Q: The target, a PKD domain-containing protein from Gammaproteobacteria, has this sequence: MAVASVDLGNAVGADQKVTTPATTFATTDTIYAAVATTGSAANAVLNAKWTFGDGQTVNESSQTIAPNGDAVTSFHISKPDGWPKGSYKVEISLDGKVVASKDFTVQ

The starting design is a 77-residue minibinder: SGGFRFEGYSFEELLRIVKASGNEEALRRLWQFLYPLPQEPSSEEERRRQREEYERQKREAEPVLRRVIAAARARAQ

Predicted complex (target, then binder):
């Protein structure tokens, strides 16, 4: 079982895929990370760690999954009073090992 | 449109001021403005309670941040 890709967007569909991939967001967006996986596992832990600037943790969360073939798992963060503008990163870990990261901006 | 503003400063401007001050409490309070709402509240009542706590934390941060801003403005004089 492996992480195949990570896409960012401000919305996901019923299949958990982002509807329009993007790396720049408005201050009022909910920001999604759609994590595509291949293979099967009885128990795997995905983690998303979101940071701002030079590494200040904004949010971190985990999901335990048991994929049987290709699957998509999404993570999201939201801030009702608006995100600070600037540079962000989301890091995806699989079973404690960082396997992907994506940079994005809020403008 | 929105985005963080406090006393006329953007988040990045205020971050520079607070880092230069060396005030660790002010830095901790400023980072609280980054904090998103929890994703998985157990109920609608818990979601409301979490938002109220979030807003309270922001209000408590304001005087700490204002003190740092005032000190920075005084040094610029």
């Amino acid at each position: 079982m492996a992480v195949a890709s990570v896409d960012l967007g401000n919305a996901v569909g019923a299949d958990q895929k982002v509807t329009t991939p993007a790396t720049t967001f408005a201050t009022t967006d909910t920001i999604y990370a759609a994590v595509a996986t291949t293979g099967s596992a009885a128990n795997a832990v995905l983690n998303a760690k979101w940071t701002f600037g030079d590494g200040q943790t904004v949010n971190e969360s985990s999901q335990t999954i048991a994929p049987n073939g290709d699957a998509v798992t999404s993570f999201h963060i939201s801030k009702p009073d608006g995100w600070p503008k600037g540079s962000y990163k989301v890091e995806i870990s699989l079973d404690g090992k960082v396997v992907a990261s994506k940079d994005f901006t809020v403008q | 449109s929105g985005g963080f503003r406090f006393e006329g400063y953007s988040f990045e401007e205020l971050l520079r001021i607070v880092k230069a001050s060396g005030n660790e409490e002010a830095l901790r309070r400023l980072w609280q403005f980054l904090y998103p709402l929890p994703q998985e509240p157990s109920s609608e009542e818990e979601r409301r309670r979490q938002r109220e706590e979030y807003e309270r934390q922001k209000r408590e941060a304001e005087p700490v941040l204002r003190r740092v801003i005032a000190a920075a403005r005084a040094r610029a004089q």

Where do they meet?

A: The site combines target strand residues, including F52, Q56, V58 and H76 to S78, with a loop running from K79 to K85. The binder approaches it with three helices, its N-terminal loop and the loop after helix 2. All structures and binding effects here are computed, not measured, and may be mistaken.

Q: The first round mutates the binder with I17L/Q39V. What happens?

A: The modelled interface deteriorates. I17, in helix 1, has no stable target contact, but loop residue Q39 hydrogen-bonds to the backbone of target H76. Valine's side chain cannot do that, which may be why the variant has no reliable placement.

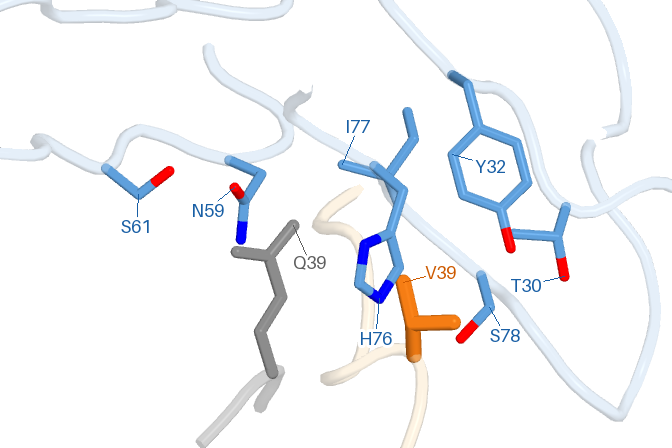
Q39V overlaid on the earlier pose near target H76, I77 and S78, with the old side chain gray, the new orange and target residues blue. In every panel, a dashed line is a polar contact in that particular model; the text counts only contacts that most of the models share.

Q: What about L34V/Q39V?

A: It comes out behind in the prediction, with an uncertain pose. Besides losing the glutamine, it shortens L34 in helix 2, which rests against the target's hydrophobic F52, V58 and P84.

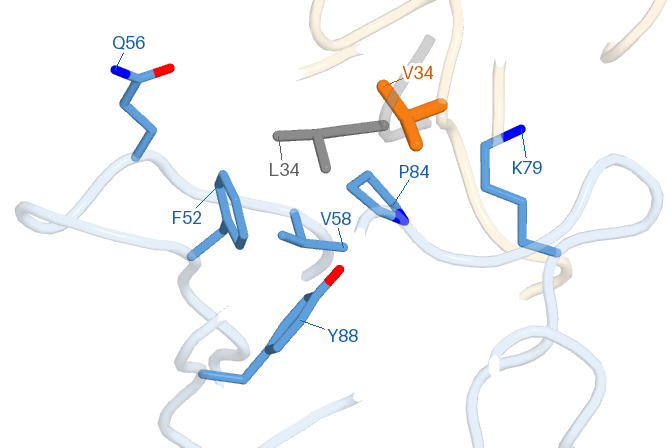
L34V beside target F52, V58 and P84.

Q: And G2I/L37P/Y54R?

A: This is predicted to diminish binding, and no clear pose emerges. G2 only grazes the target. Loop residue L37 pairs its backbone with target S78, and proline lacks the amide hydrogen such pairing can need. Y54, in helix 3, hydrogen-bonds to target K79 and D81. Either replacement could be responsible.

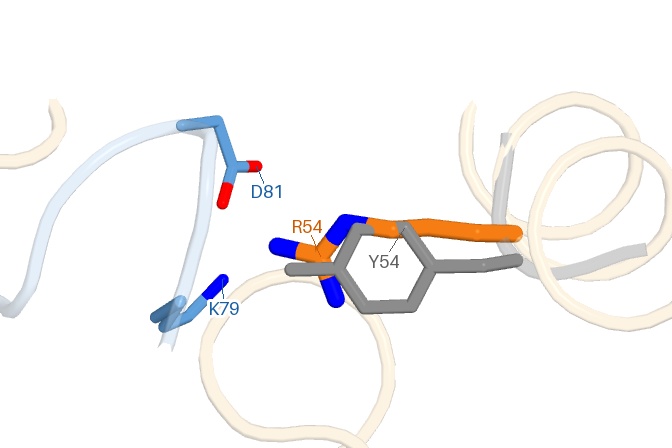
Y54R overlaid on the earlier pose near target K79 and D81.

Q: How does L34F/P36A fare?

A: The pair is predicted to be damaging, leaving the placement unresolved. Phenylalanine may crowd the leucine's space, while alanine gives up the rigid P36 ring that lies against target V58, N59 and W83.

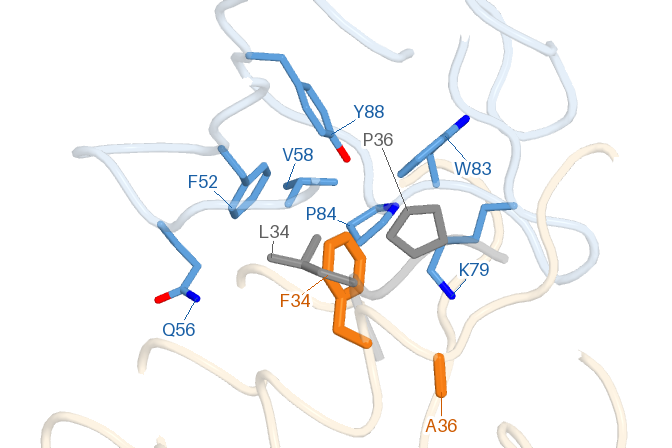
L34F/P36A overlaid on the earlier pose near target F52, V58, W83 and P84.

Q: What does E12D/L34G do?

A: The modelled interface deteriorates, and the pose is doubtful. E12, in helix 1, is marginal to the site. Glycine is the likelier cause, since it removes L34's hydrophobic side chain and tends to loosen helices.

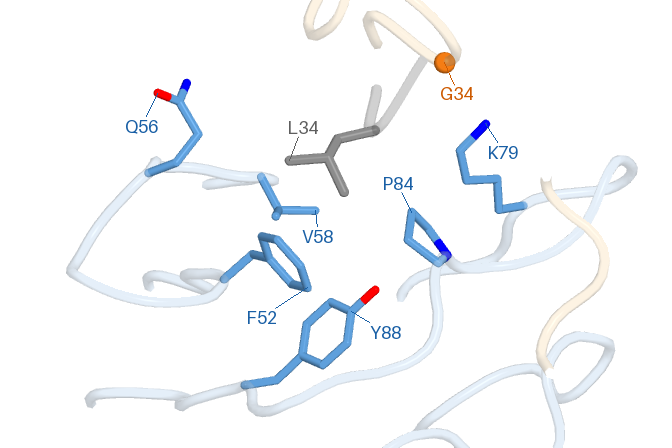
L34G overlaid on the earlier pose near target F52, V58 and P84.

Q: And F11W/L37Q?

A: It falls behind the starting design in the prediction, without a dependable pose. F11, in helix 1, sits against target F52 and P84, where tryptophan may be too large. Glutamine makes L37's contact with target P80 a less natural match.

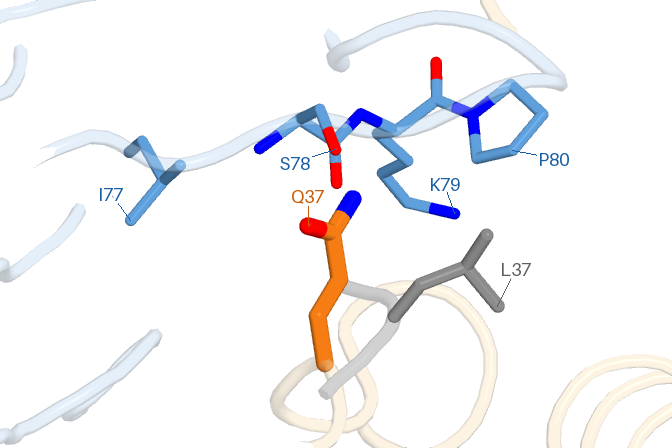
L37Q overlaid on the earlier pose near target S78 and P80.

Q: What comes of Y35K/L37Y/Q50E?

A: The modelled interface improves, making this the best design so far. In the loop, Y35 only brushes the target, whereas K35 makes a backbone hydrogen bond to target K79. Y37 keeps the contact with target P80, and aromatic rings suit proline, although the pairing with target S78 drops out here. Position 50 stays off the interface, and binder Y54 loses some contacts. No mutation can be credited individually.

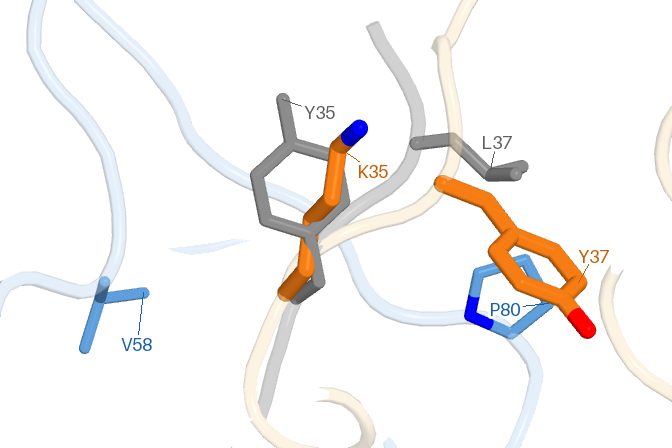
L37Y and Y35K near target V58 and P80.

Q: From that design, what about F4N/K35N?

A: It is predicted to diminish binding sharply, with no settled pose. F4, in the N-terminal loop, only skims target D81, and K35 bonds through its backbone, which asparagine also has. The contacts do not explain so large a drop.

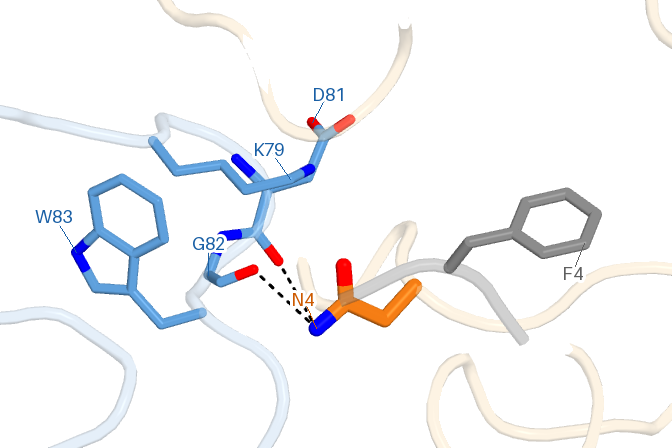
F4N near target K79, D81 and W83.

Q: And W31L/P63E?

A: This comes out ahead in the prediction and is carried forward. In helix 2, L31 still lies against target Q56 but gives up tryptophan's hydrogen bond to it and the contact with target F52. Elsewhere, binder F4 reaches target P84 and binder P36 reaches target I77. Position 63 makes no lasting contact, though removing proline may steady helix 3.

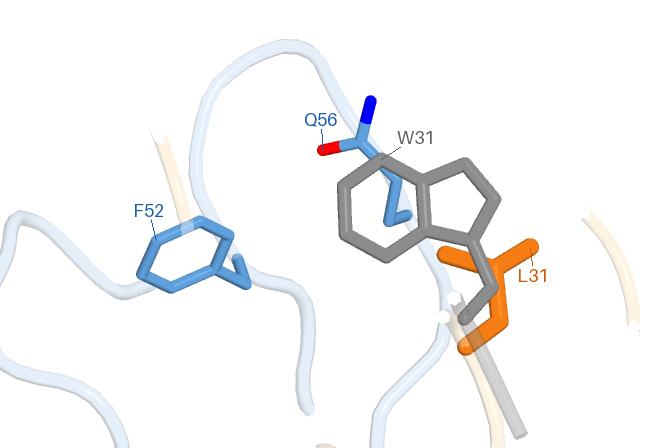
W31L beside target F52 and Q56.

Q: How about L34W/P36L?

A: The pair is predicted to be severely damaging, and the binder finds no convincing position. L34 fits against target F52 and P84, and P36 against target V58, N59, I77 and W83. Larger side chains plausibly overfill both spaces.

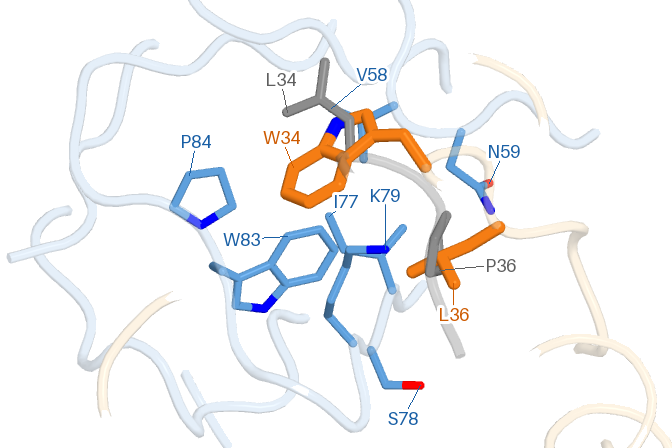
P36L and L34W near target V58, I77, W83 and P84.

Q: What happens with L31S/Y37L?

A: The modelled interface deteriorates. Serine loses L31's contact with target Q56, perhaps through being too short. Leucine at 37 keeps both the contact with target P80 and the S78 backbone pairing, which has returned in the best design so far. Binder Y54 no longer rests on target D81.

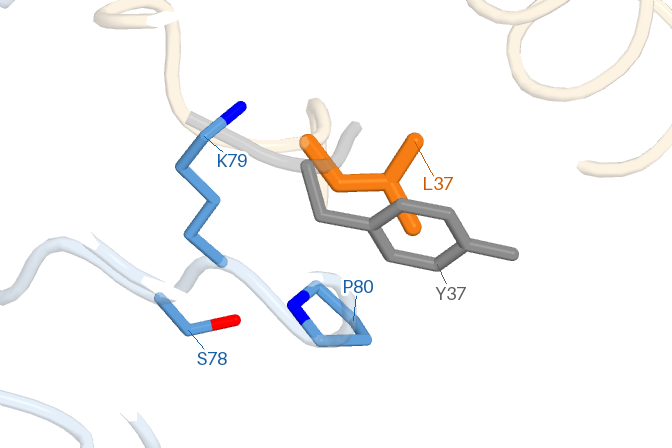
Y37L beside target S78, K79 and P80.

Q: And L31I/Y37L?

A: It comes out far behind in the prediction. I31 still touches target Q56, but L37 lacks the pairing with target S78, and binder Y54 again loses contacts. Only position 31 differs from the previous round, so isoleucine fares worse than serine in this background, possibly because its branching near the backbone shifts helix 2.

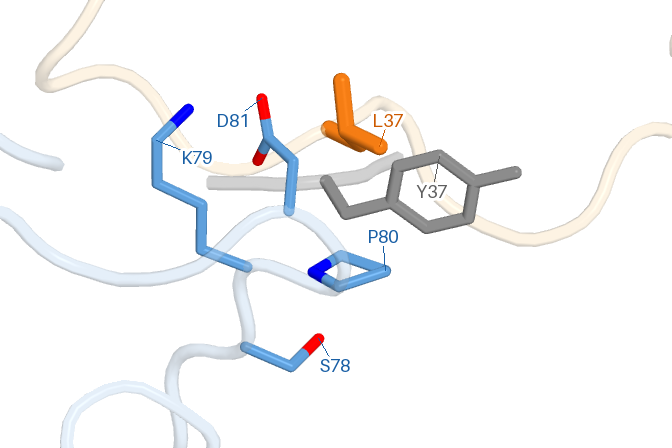
Y37L near target S78, P80 and D81.

Q: What does K35W/P36Y do?

A: It is predicted to diminish binding greatly, and the pose becomes uncertain. Adjacent bulky rings may distort the loop, disturbing both K35's backbone bond to target K79 and the proline's close fit.

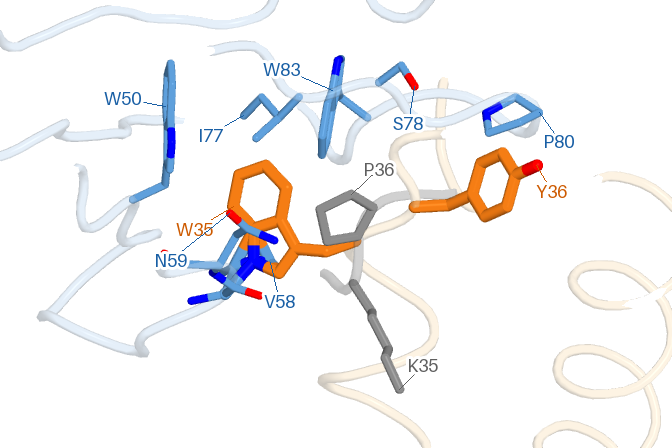
P36Y and K35W near target V58, I77, P80 and W83.

Q: And G2R/E12S/K58E?

A: These are predicted to be damaging. Positions 2 and 12 remain peripheral. In helix 3, K58 forms a salt bridge with target D81. Glutamate pairs with target K79 instead but puts a negative charge near D81, and binder Y54 loses its hold on that aspartate. Repulsion is a plausible cause.

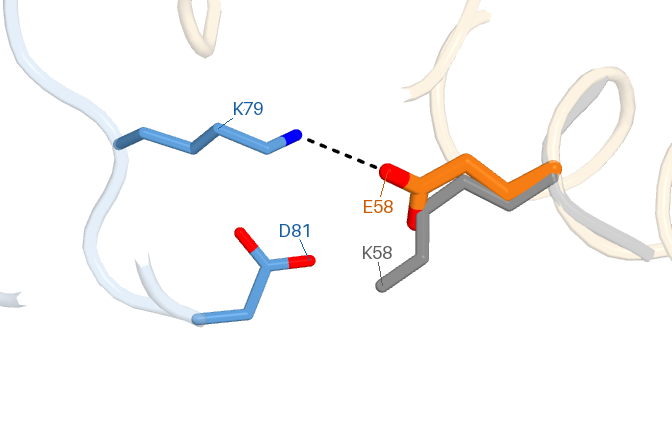
K58E near target K79 and D81.

Q: How does L15F/L34A fare?

A: The modelled interface deteriorates markedly. In helix 1, L15 has no consistent contact, whereas phenylalanine reaches target F52, G53 and Q56. However, alanine at 34 loses target F52 and keeps only P84. The added ring apparently cannot make up for the missing leucine.

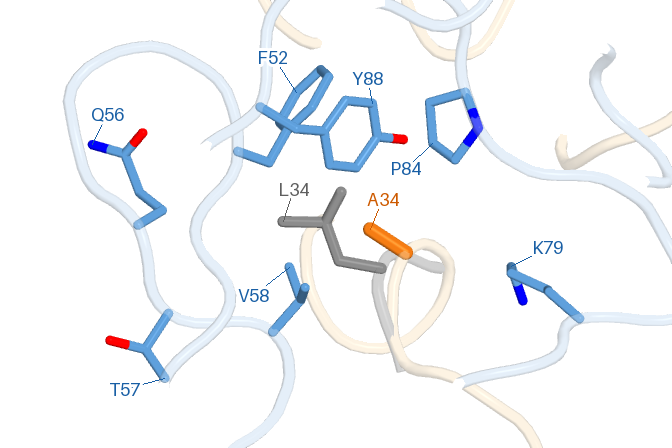
L34A near target F52, V58 and P84.

Q: What about L34V/K58H?

A: It lands far behind in the prediction, with no trustworthy pose. Valine shortens the reach toward target F52 and P84, and histidine, usually uncharged, is a poor substitute in the salt bridge with target D81.

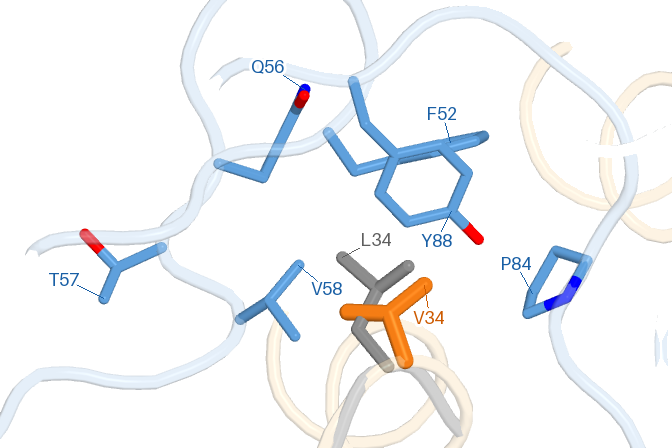
L34V beside target F52, V58 and P84.

Q: And E12D/P36N?

A: The pair is predicted to be strongly damaging, and the placement is unclear. E12 only grazes target F52, so the likelier cause is a flexible, polar asparagine replacing proline against a largely hydrophobic patch.

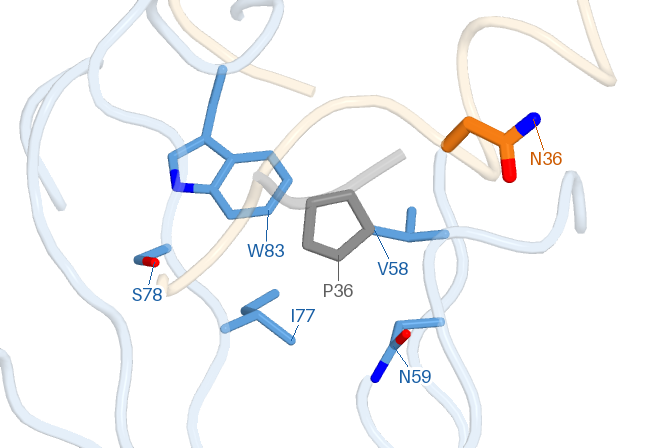
P36N overlaid on the earlier pose near target V58, I77 and W83.

Q: What comes of Q32V/P38D?

A: It is predicted to boost binding and becomes the best design so far. Position 32, in helix 2, just brushes target K79 before and after. Loop residue D38 now lies against target P80, a contact proline lacks. Binder L15 gains target F52 and Q56, and Y37 gains target K79, though a few contacts go elsewhere. The benefit may come from a slight reseating of the binder.

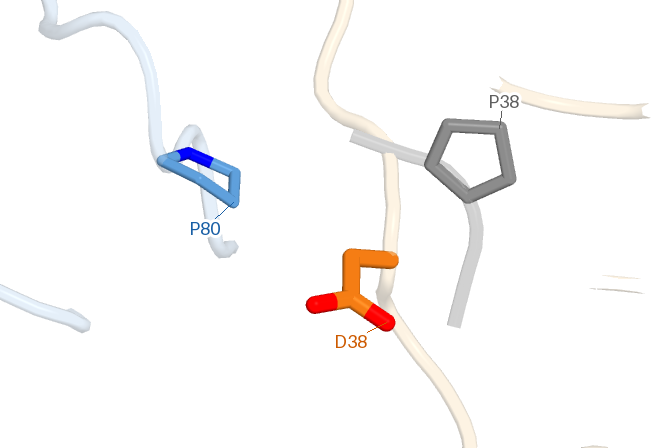
P38D beside target P80.

Q: And F11Y/R51T?

A: This comes out behind in the prediction. Y11 keeps the contacts with target F52 and P84 and adds a hydrogen bond to target Q56, but binder L15 loses target F52. In helix 3, threonine drops R51's light touch on target P80. An extra hydrogen bond does not guarantee a better modelled interface.

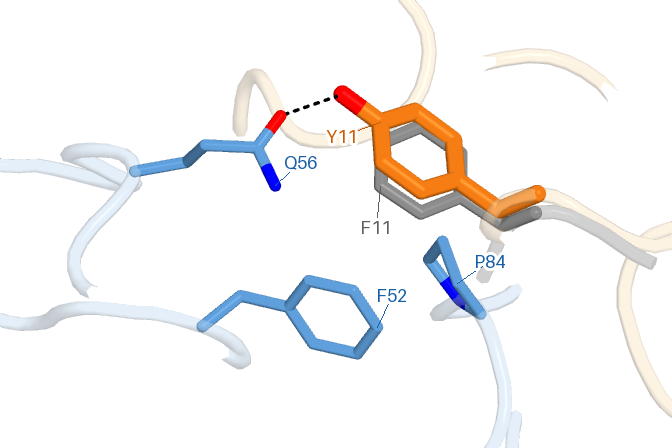
F11Y near target F52, Q56 and P84.

Q: Which design is best overall?

A: The one carrying W31L/Q32V/Y35K/L37Y/P38D/Q50E/P63E, which comes out far ahead of the start in the prediction and has a confidently modelled interface: SGGFRFEGYSFEELLRIVKASGNEEALRRLLVFLKPYDQEPSSEEERRREREEYERQKREAEEVLRRVIAAARARAQ

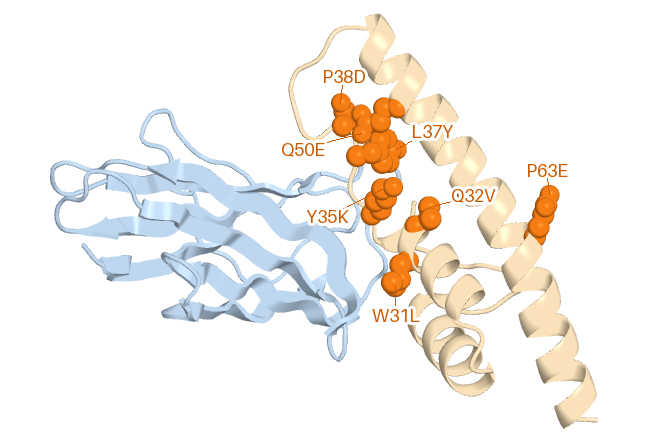
The final complex, with the target pale blue, the binder pale orange and side chains that differ from the start as orange spheres.

Q: So what does this target want from a binder?

A: The predictions favor hydrophobic side chains of fitting size, F11, L15 and L34, around target F52, with F4, F11 and L34 covering target P84 and L31 against target Q56. In the loop, they favor compact P36 against target V58 and W83, Y37 and D38 at target P80, and hydrogen bonds from K35, Y37 and Q39 along the target's H76 to K79 stretch. Binder Y54 and positively charged K58 engage target D81, while binder K19 forms a salt bridge with target D54.

The predictions disfavor replacing binder L34 or P36, whether with larger or smaller residues, and putting negative charge at binder position 58. Valine at 39 and serine or isoleucine at 31 also accompany setbacks. Every round combines mutations, so these preferences are inferences.